Mutating an antibody Fv against the MG101 helix-turn-helix domain

The target is the GntR-type helix-turn-helix domain of MG101, an uncharacterized transcriptional regulator from Mycoplasma genitalium. The site is a helix of mixed charged, polar and hydrophobic residues, plus nearby loops and a strand.

Target sequence: AKKNQIIYRYIILKIQSFEWPANTRIFSERQLEIRFNSSRSQIRSVLATLLNKNIIRYTKNTPGYFVCKD

Starting Fv: VH: EVQLVESGGGLVKPGGSLRLSCAASGFTFSDHNMHWVRQTPEKRLEWVATIVTSENRTYFPDSVKGRFTISRDNAKNSLYLQMNSLRAEDTAVYYCARNSEDEETHLLYGMGVWGQGTTVTVSS VL: DIVMTQTPLSLSVTPGQPASISCKSSQRVRGLANIDLLNWYLQKPGQSPQLLIYYVSNRFSGVPDRFSGSGSGTDFTLKISRVEAEDVGVYYCMQDAKLPLTFGGGTKVEIK

The two are predicted to dock like this:
């Protein structure tokens, strides 16, 4: 719960601080797991919330999570 | 109470330097991006600098890039703007500002916290 | 750079009457979650700017409901349904979707 909020806020700040521009790849699940010493399920929960809010998108052709287009 | 208080403004000749400070209180300073915004004598608002929390990355418009530096001291809850090679067009009231944040979503919105400003006059 | 153009430059309003301020951006100000990152500030005489409206239409804490924002894309509007004496000052729109962050030129609102 608290760690999920910390991870979520981190990603929001990266996007809103212009460190991760639109249409660019964000950290992978593995990178987020390592950075936050977190489980895959915790990371996927946070990413699912961001996907549902249309903050990020997932692509199969170039696998990974990307900041949504403007 | 959340507060920002600027200091260090004054009269300086063109080509001179000046360092502004912003003292923060009432919130966890190290968790927030911080900004400098200036207001010209014509009352135009211009963004001047941003410093992010986690990596000390900084951003500037072209008008001040290379001349101004933004820094922070999280132990002292302080934000700084070092202004070098000052020009007449840098004359302004300088504000420090912080974004507001939704406590549930953590989405940032606007600049909801502003200091009272400090005046910089660049004149021969 | 995204240029923010406000009209009118000034307004004189009879107390109790509505006021409307336009802000047009040279580019879309869309950011995360397909939200238009357009904010409105009021600077009352002798004071610092204060946030009124964020994300086009959301009132900041403590802002009276006579203030409303609307618009999308590049065209945005701030409305005051019944202007009061305490509403005098300069209104600014601002985008924080792309660097550099840019403000409109301001609209001065006075009571006549």
């Amino acid at each position: 719960a608290k760690k999920n909020q910390i991870i979520y806020r981190y990603i929001i700040l990266k996007i809103q601080s212009f460190e991760w521009p639109a249409n660019t790849r964000i950290f992978s699940e593995r990178q987020l797991e390592i950075r936050f010493n977190s489980s895959r399920s915790q990371i996927r929960s946070v990413l699912a919330t961001l996907l549902n809010k249309n903050i990020i998108r997932y692509t199969k052709n170039t696998p990974g999570y990307f900041v949504c287009k403007d | 109470e959340v507060q920002l208080v600027e200091s260090g403004g004054g009269l300086v000749k063109p080509g001179g330097s000046l360092r502004l400070s912003c003292a923060a209180s009432g919130f966890t300073f190290s968790d927030h991006n911080m900004h400098w915004v200036r207001q010209t004598p014509e009352k135009r608002l211009e963004w001047v600098a941003t410093i992010v929390t986690s990596e000390n990355r900084t951003y500037f418009p072209d008008s001040v890039k290379g001349r101004f530096t933004i820094s922070r001291d999280n132990a002292k809850n302080s934000l700084y703007l070092q202004m070098n090679s000052l020009r007449a067009e840098d004359t302004a009231v300088y504000y420090c500002a912080r974004n507001s944040e939704d406590e549930e979503t953590h989405l940032l919105y606007g600049m909801g916290v502003w200091g009272q400003g400090t005046t910089v006059t660049v004149s021969s | 750079d995204i240029v923010m153009t406000q009209t009118p430059l000034s307004l004189s309003v009879t107390p109790g009457q509505p006021a409307s301020i336009s802000c047009k951006s040279s580019q879309r100000v869309r950011g995360l979650a397909n939200i238009d990152l357009l904010n409105w500030y009021l600077q009352k005489p002798g004071q610092s700017p204060q946030l009124l409206i964020y994300y086009v239409s959301n009132r900041f804490s403590g802002v009276p409901d006579r203030f409303s924002g609307s618009g999308s894309g590049t065209d945005f509007t701030l409305k005051i349904s019944r202007v009061e004496a305490e509403d005098v000052g300069v209104y600014y729109c601002m985008q924080d979707a792309k660097l550099p962050l840019t403000f409109g030129g301001g609209t001065k609102v006075e009571i006549k």

The target helix presents Q5, Y8, R9 and I12 through S17, followed by F18 and E19 in a loop. A22, I55, V67, C68 and D70 complete the site. Numbering is sequential along each chain, and residues without a chain label are the target's.

Nothing here is measured: all structures and binding effects are computed predictions. Each mutant is built on and compared with the incumbent, the best design so far, and its mutations carry forward only where stated.

1. Heavy-chain E55->M + light-chain R28->Y + light-chain Y55->Q. The glutamate forms a salt bridge with K14 near the like-charged E19, the arginine has no steady partner, and the tyrosine grazes Q16. Predicted binding is essentially unchanged. The mutant cannot be placed reliably, so contacts offer no explanation.

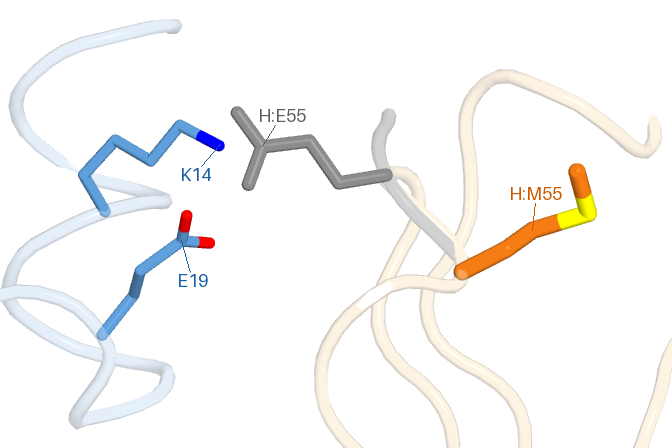
Heavy-chain E55->M beside target K14 and E19, with the old side chain gray, the new one orange and target residues blue. Dashes in these pictures mark polar contacts in a single prediction; the discussion ignores those that don't recur across predictions.

2. Heavy-chain N33->Y + heavy-chain R57->H + light-chain K98->M. The asparagine hydrogen-bonds to S17, the arginine lies against E19, and the lysine skims F18. The mutant ranks about level. The tyrosine hydrogen-bonds to S17, E19 and the L13 backbone, and the histidine to E19. Light-chain L32 loses Q16 and I55, however, which may cancel those gains.

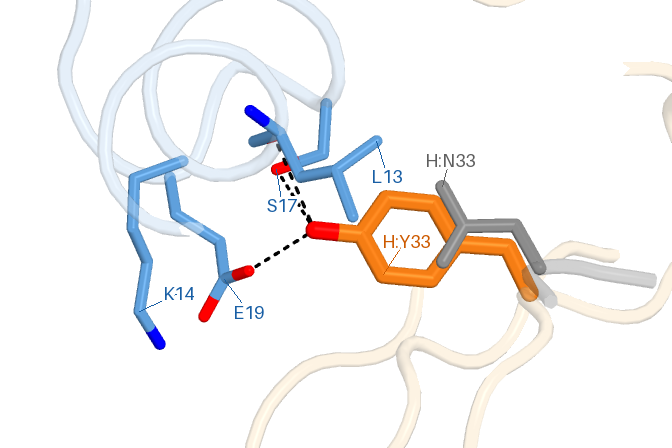
Heavy-chain N33->Y with target L13, K14, S17 and E19.

3. Light-chain R30->N + light-chain L99->V. The arginine rests against D70 and the leucine against F18. Predicted binding is reduced. No dependable structure emerges, but both replacements are shorter and may fall short of their partners.

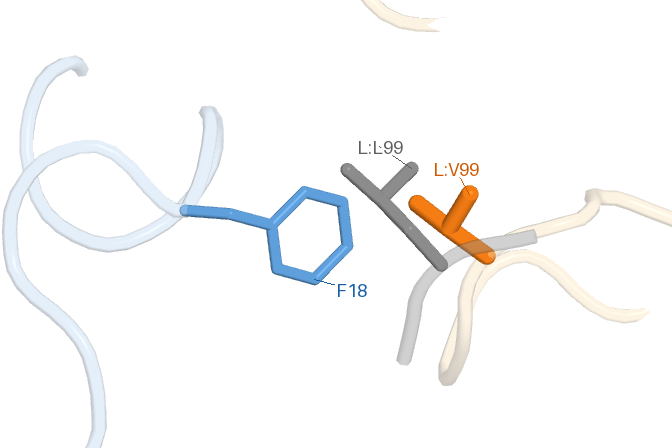
Light-chain L99->V with target F18.

4. Heavy-chain R57->K + light-chain V56->A. The arginine contacts E19, while the valine has no consistent target contact. This mutant is predicted to bind better and becomes the incumbent. Lysine still meets E19, and alanine has no steady partner. Lysine's smaller charged tip may fit better beside the glutamate, though this pair cannot separate the two effects.

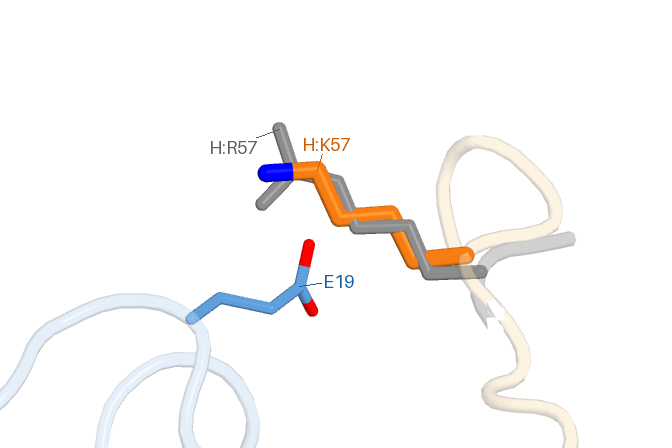
Heavy-chain R57->K with target E19.

5. Heavy-chain V52->L + light-chain L32->I + light-chain A33->F. The valine touches S17, the leucine covers I15, Q16 and I55, and the alanine just reaches K53, N54 and I55. The set is predicted to be tolerated, without gain. The new leucine adds E19, isoleucine shifts toward A22, V67 and D70, and phenylalanine covers I12, I15, Q16 and I55. Losses may offset this: heavy-chain S54 gives up a hydrogen bond to E19, and heavy-chain L107 leaves I12.

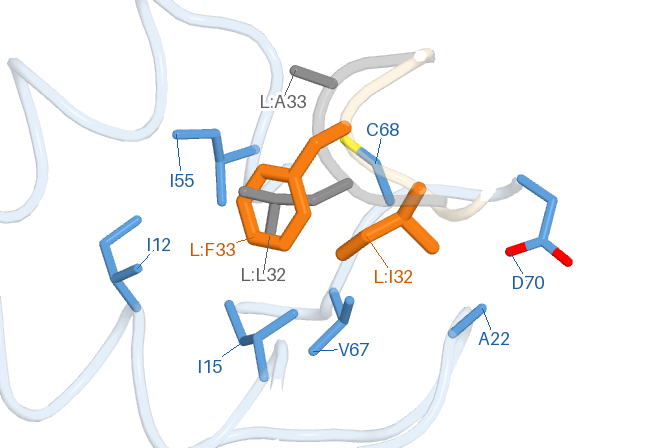
Light-chain L32->I + A33->F with target I12, I15, A22, I55, V67 and D70.

6. Heavy-chain E101->Y + heavy-chain H106->L. In CDR-H3, the glutamate forms a salt bridge with R9, while the histidine hydrogen-bonds to Q5 and leans on Y8 and R9. Predicted binding is far weaker. There is no trustworthy pose, but removing both the countercharge and the ring beside R9 is a plausible cause.

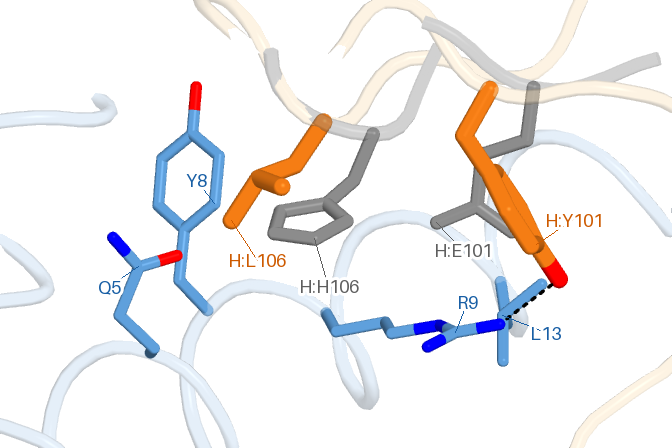
Heavy-chain E101->Y + H106->L with target Q5, Y8, R9 and L13.

7. Heavy-chain V52->L + light-chain D96->Y. The valine sits against S17, and the aspartate brushes F18. Predicted binding is about the same. The Fv docks differently, with leucine on P21 and tyrosine on S17, so this says little about either mutation in the original arrangement.

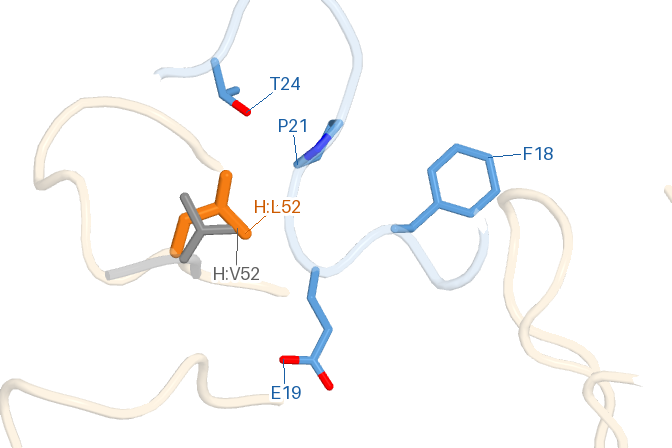
Heavy-chain V52->L with target F18, E19, P21 and T24, the old binder overlaid on the new pose.

8. Heavy-chain V52->L + heavy-chain H106->F + light-chain A33->F. The valine meets S17, the histidine engages Q5, Y8 and R9, and the alanine skirts K53 through I55. The mutant ranks higher, and all three mutations are kept. Leucine spans S17 and E19, heavy-chain F106 lies against Q5, Y8 and R9, and light-chain F33 reaches I12, K53 and I55. Mutant 5 shares two of these mutations, which hints that the more hydrophobic ring beside Y8 helps, without isolating it.

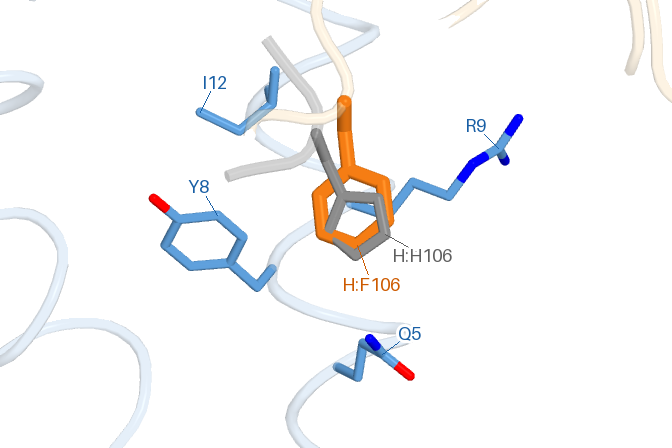
Heavy-chain H106->F with target Q5, Y8, R9 and I12.

9. Light-chain A97->Q. The alanine makes only marginal contact with F18. Predicted binding is slightly reduced. Glutamine does no more at F18, and although light-chain R28 gains a salt bridge to D70, heavy-chain F106 loses Q5. The extra bulk may nudge the interface.

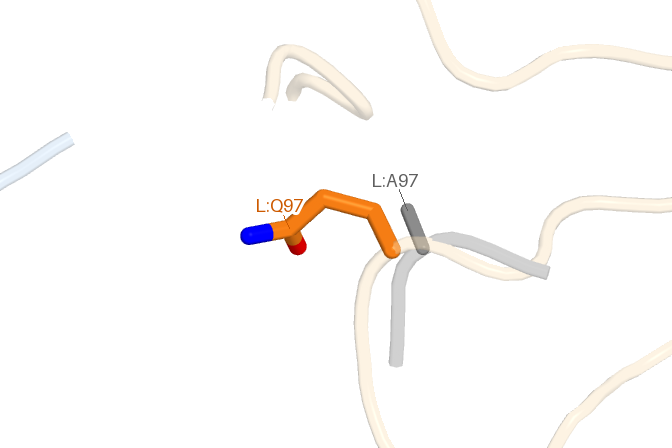
Light-chain A97->Q, with no target residue near enough to draw.

10. Light-chain L32->I. This CDR-L1 leucine now touches I12, I15 and I55. Predicted binding is slightly improved, making this the incumbent. Isoleucine contacts I15, V67 and D70, while light-chain F33 gains I15 and Q16. Branching nearer the backbone may leave the neighboring ring more room against the helix.

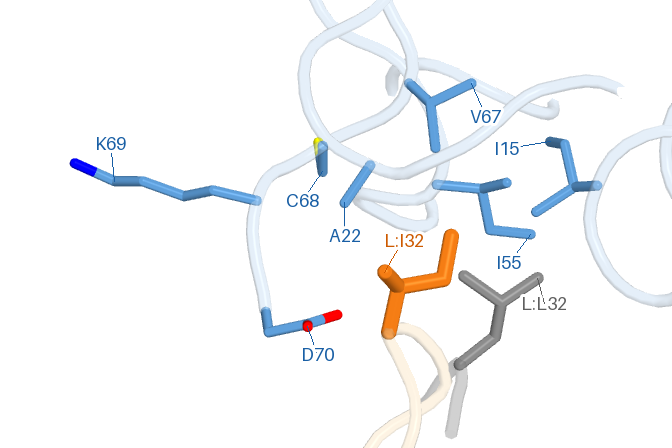
Light-chain L32->I with target I15, A22, I55, V67 and D70, the old binder overlaid on the new pose.

11. Heavy-chain F106->M + heavy-chain L108->H + light-chain F33->T. The first ring covers Q5, Y8 and R9, and the second I12, I15, Q16 and I55. The leucine contacts L13 and Q16, with a backbone hydrogen bond to the latter. The combination is predicted to be severely damaging. It yields no reliable pose, and the likely cause is lost hydrophobic contact along the helix, though no single mutation can be blamed.

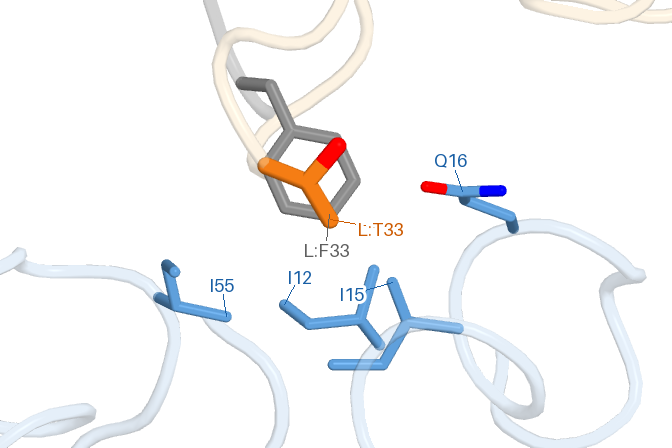
Light-chain F33->T with target I12, I15, Q16 and I55.

12. Light-chain L37->Y. The leucine only grazes Q16. Predicted binding is stronger, and the mutation is kept. Tyrosine hardly touches Q16 either, so the benefit may be indirect: light-chain I32 gains Q16, and heavy-chain E55 regains its salt bridge with K14, albeit close to E19.

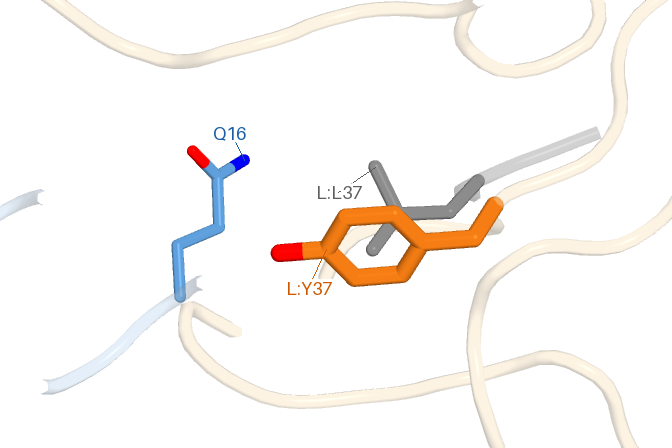
Light-chain L37->Y with target Q16.

13. Light-chain I32->L + light-chain F33->L. Both old residues contact I15 and Q16, with isoleucine also on A22 and D70 and phenylalanine on I55. The mutant ranks far lower. Light-chain L32 touches I15 and I55, light-chain L33 only I55, and heavy-chain D31 loses its backbone hydrogen bond to R9. Two leucines apparently cover this patch less well.

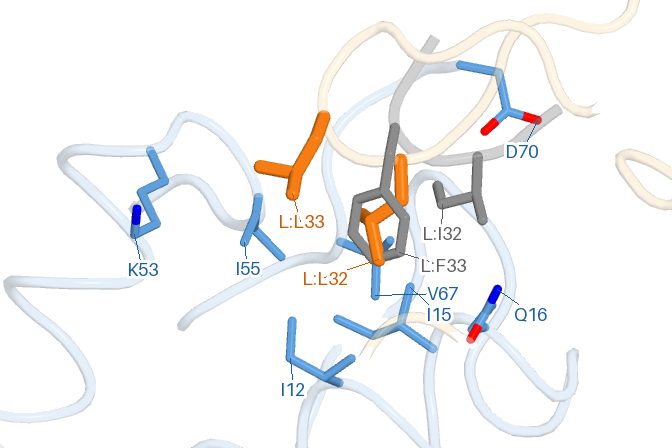
Light-chain I32->L + F33->L with target I12, I15, Q16, I55, V67 and D70.

14. Heavy-chain E55->K + light-chain F33->L + light-chain D96->Q. The glutamate pairs with K14, the ring covers I15, Q16 and I55, and the aspartate skims F18. This mutant is predicted to bind worse. Lysine finds no steady partner, leucine again retains only I55, and glutamine stays marginal. The missing ring and salt bridge could both contribute.

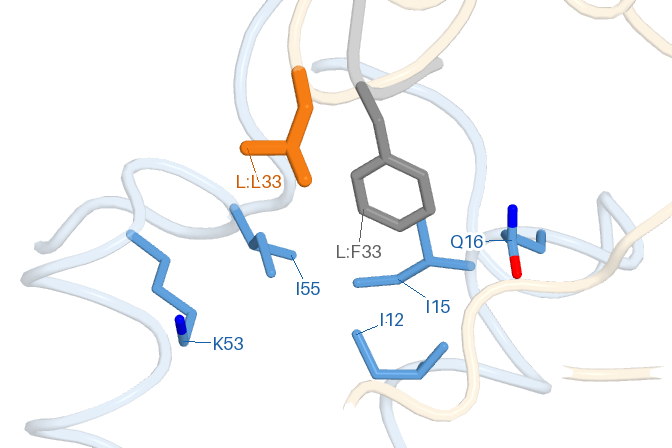
Light-chain F33->L with target I12, I15, Q16, K53 and I55.

15. Heavy-chain L108->F. The leucine rests on L13 and Q16 and makes a backbone hydrogen bond to Q16. Predicted binding is effectively unchanged. Phenylalanine preserves these contacts and adds R9 and I12, but heavy-chain N33 loses its hydrogen bond to S17 and heavy-chain E55 its salt bridge. Extra packing seems to be traded for polar contacts.

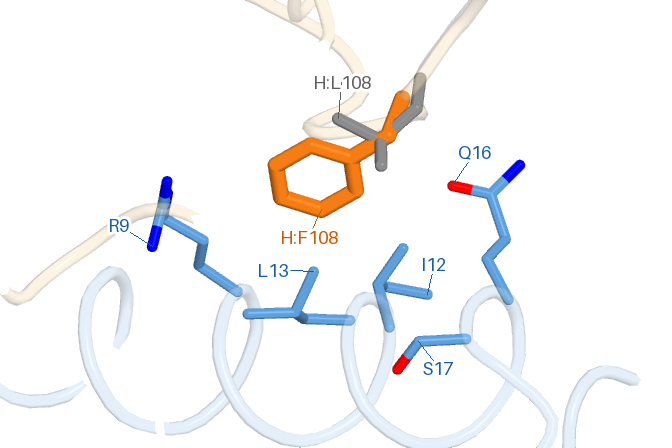
Heavy-chain L108->F with target R9, I12, L13, Q16 and S17.

16. Heavy-chain F106->Y + light-chain I32->L. The phenylalanine meets Q5, Y8 and R9, and the isoleucine I15, Q16, A22 and D70. Predicted binding is weaker. Tyrosine loses Q5, and leucine loses A22 and D70. The hydroxyl may fit poorly, but undoing mutant 10 probably accounts for some of the drop.

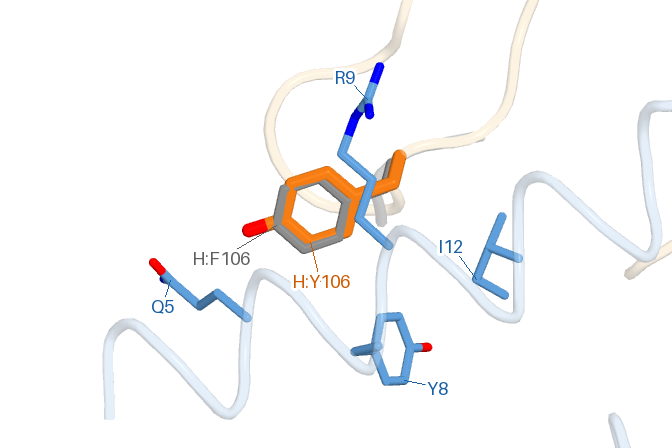
Heavy-chain F106->Y with target Q5, Y8, R9 and I12.

17. Heavy-chain K57->R. The lysine lies against E19. This reversion ranks lower. Arginine scarcely contacts E19, which supports the idea that lysine fits better here and contributes to the gain in mutant 4.

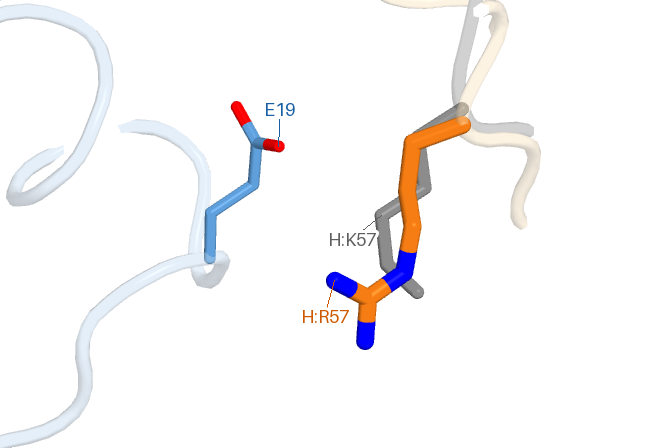
Heavy-chain K57->R with target E19.

The best design is mutant 12, carrying heavy-chain V52->L + R57->K + H106->F and light-chain L32->I + A33->F + L37->Y + V56->A. It is predicted to bind far better than the start, with moderate confidence in the modelled interface.

Final Fv: VH: EVQLVESGGGLVKPGGSLRLSCAASGFTFSDHNMHWVRQTPEKRLEWVATILTSENKTYFPDSVKGRFTISRDNAKNSLYLQMNSLRAEDTAVYYCARNSEDEETFLLYGMGVWGQGTTVTVSS VL: DIVMTQTPLSLSVTPGQPASISCKSSQRVRGIFNIDYLNWYLQKPGQSPQLLIYYASNRFSGVPDRFSGSGSGTDFTLKISRVEAEDVGVYYCMQDAKLPLTFGGGTKVEIK

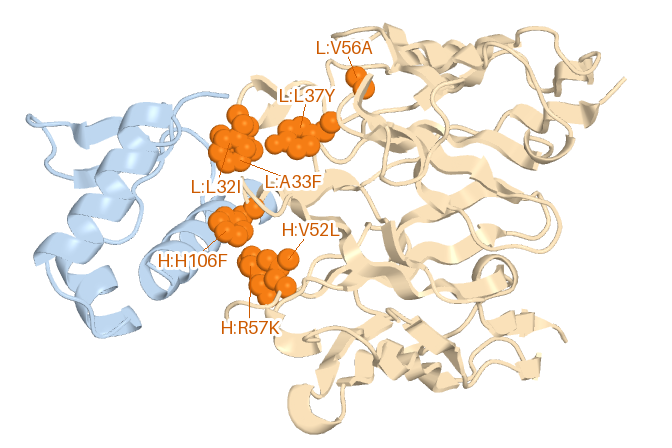
The final complex, with the target pale blue, the binder pale orange and side chains that differ from the start as orange spheres.

The predictions favor hydrophobic cover along the target helix: phenylalanine at heavy-chain 106 against Q5, Y8 and R9, leucine or phenylalanine at heavy-chain 108 over L13 and Q16, and light-chain I32 and F33 around I15. They also favor lysine over arginine at heavy-chain 57 beside E19, and tyrosine at light-chain 37 despite its minimal contact. The best design retains heavy-chain E101 opposite R9 and light-chain L99 against F18, though neither is tested alone.

The predictions argue against replacing the rings at heavy-chain 106 and light-chain 33 with nonaromatic side chains, although that evidence comes from combined mutations, and mildly against glutamine at light-chain 97. Added contacts alone do not ensure better predicted binding, since a gain in one loop often comes with a loss in another.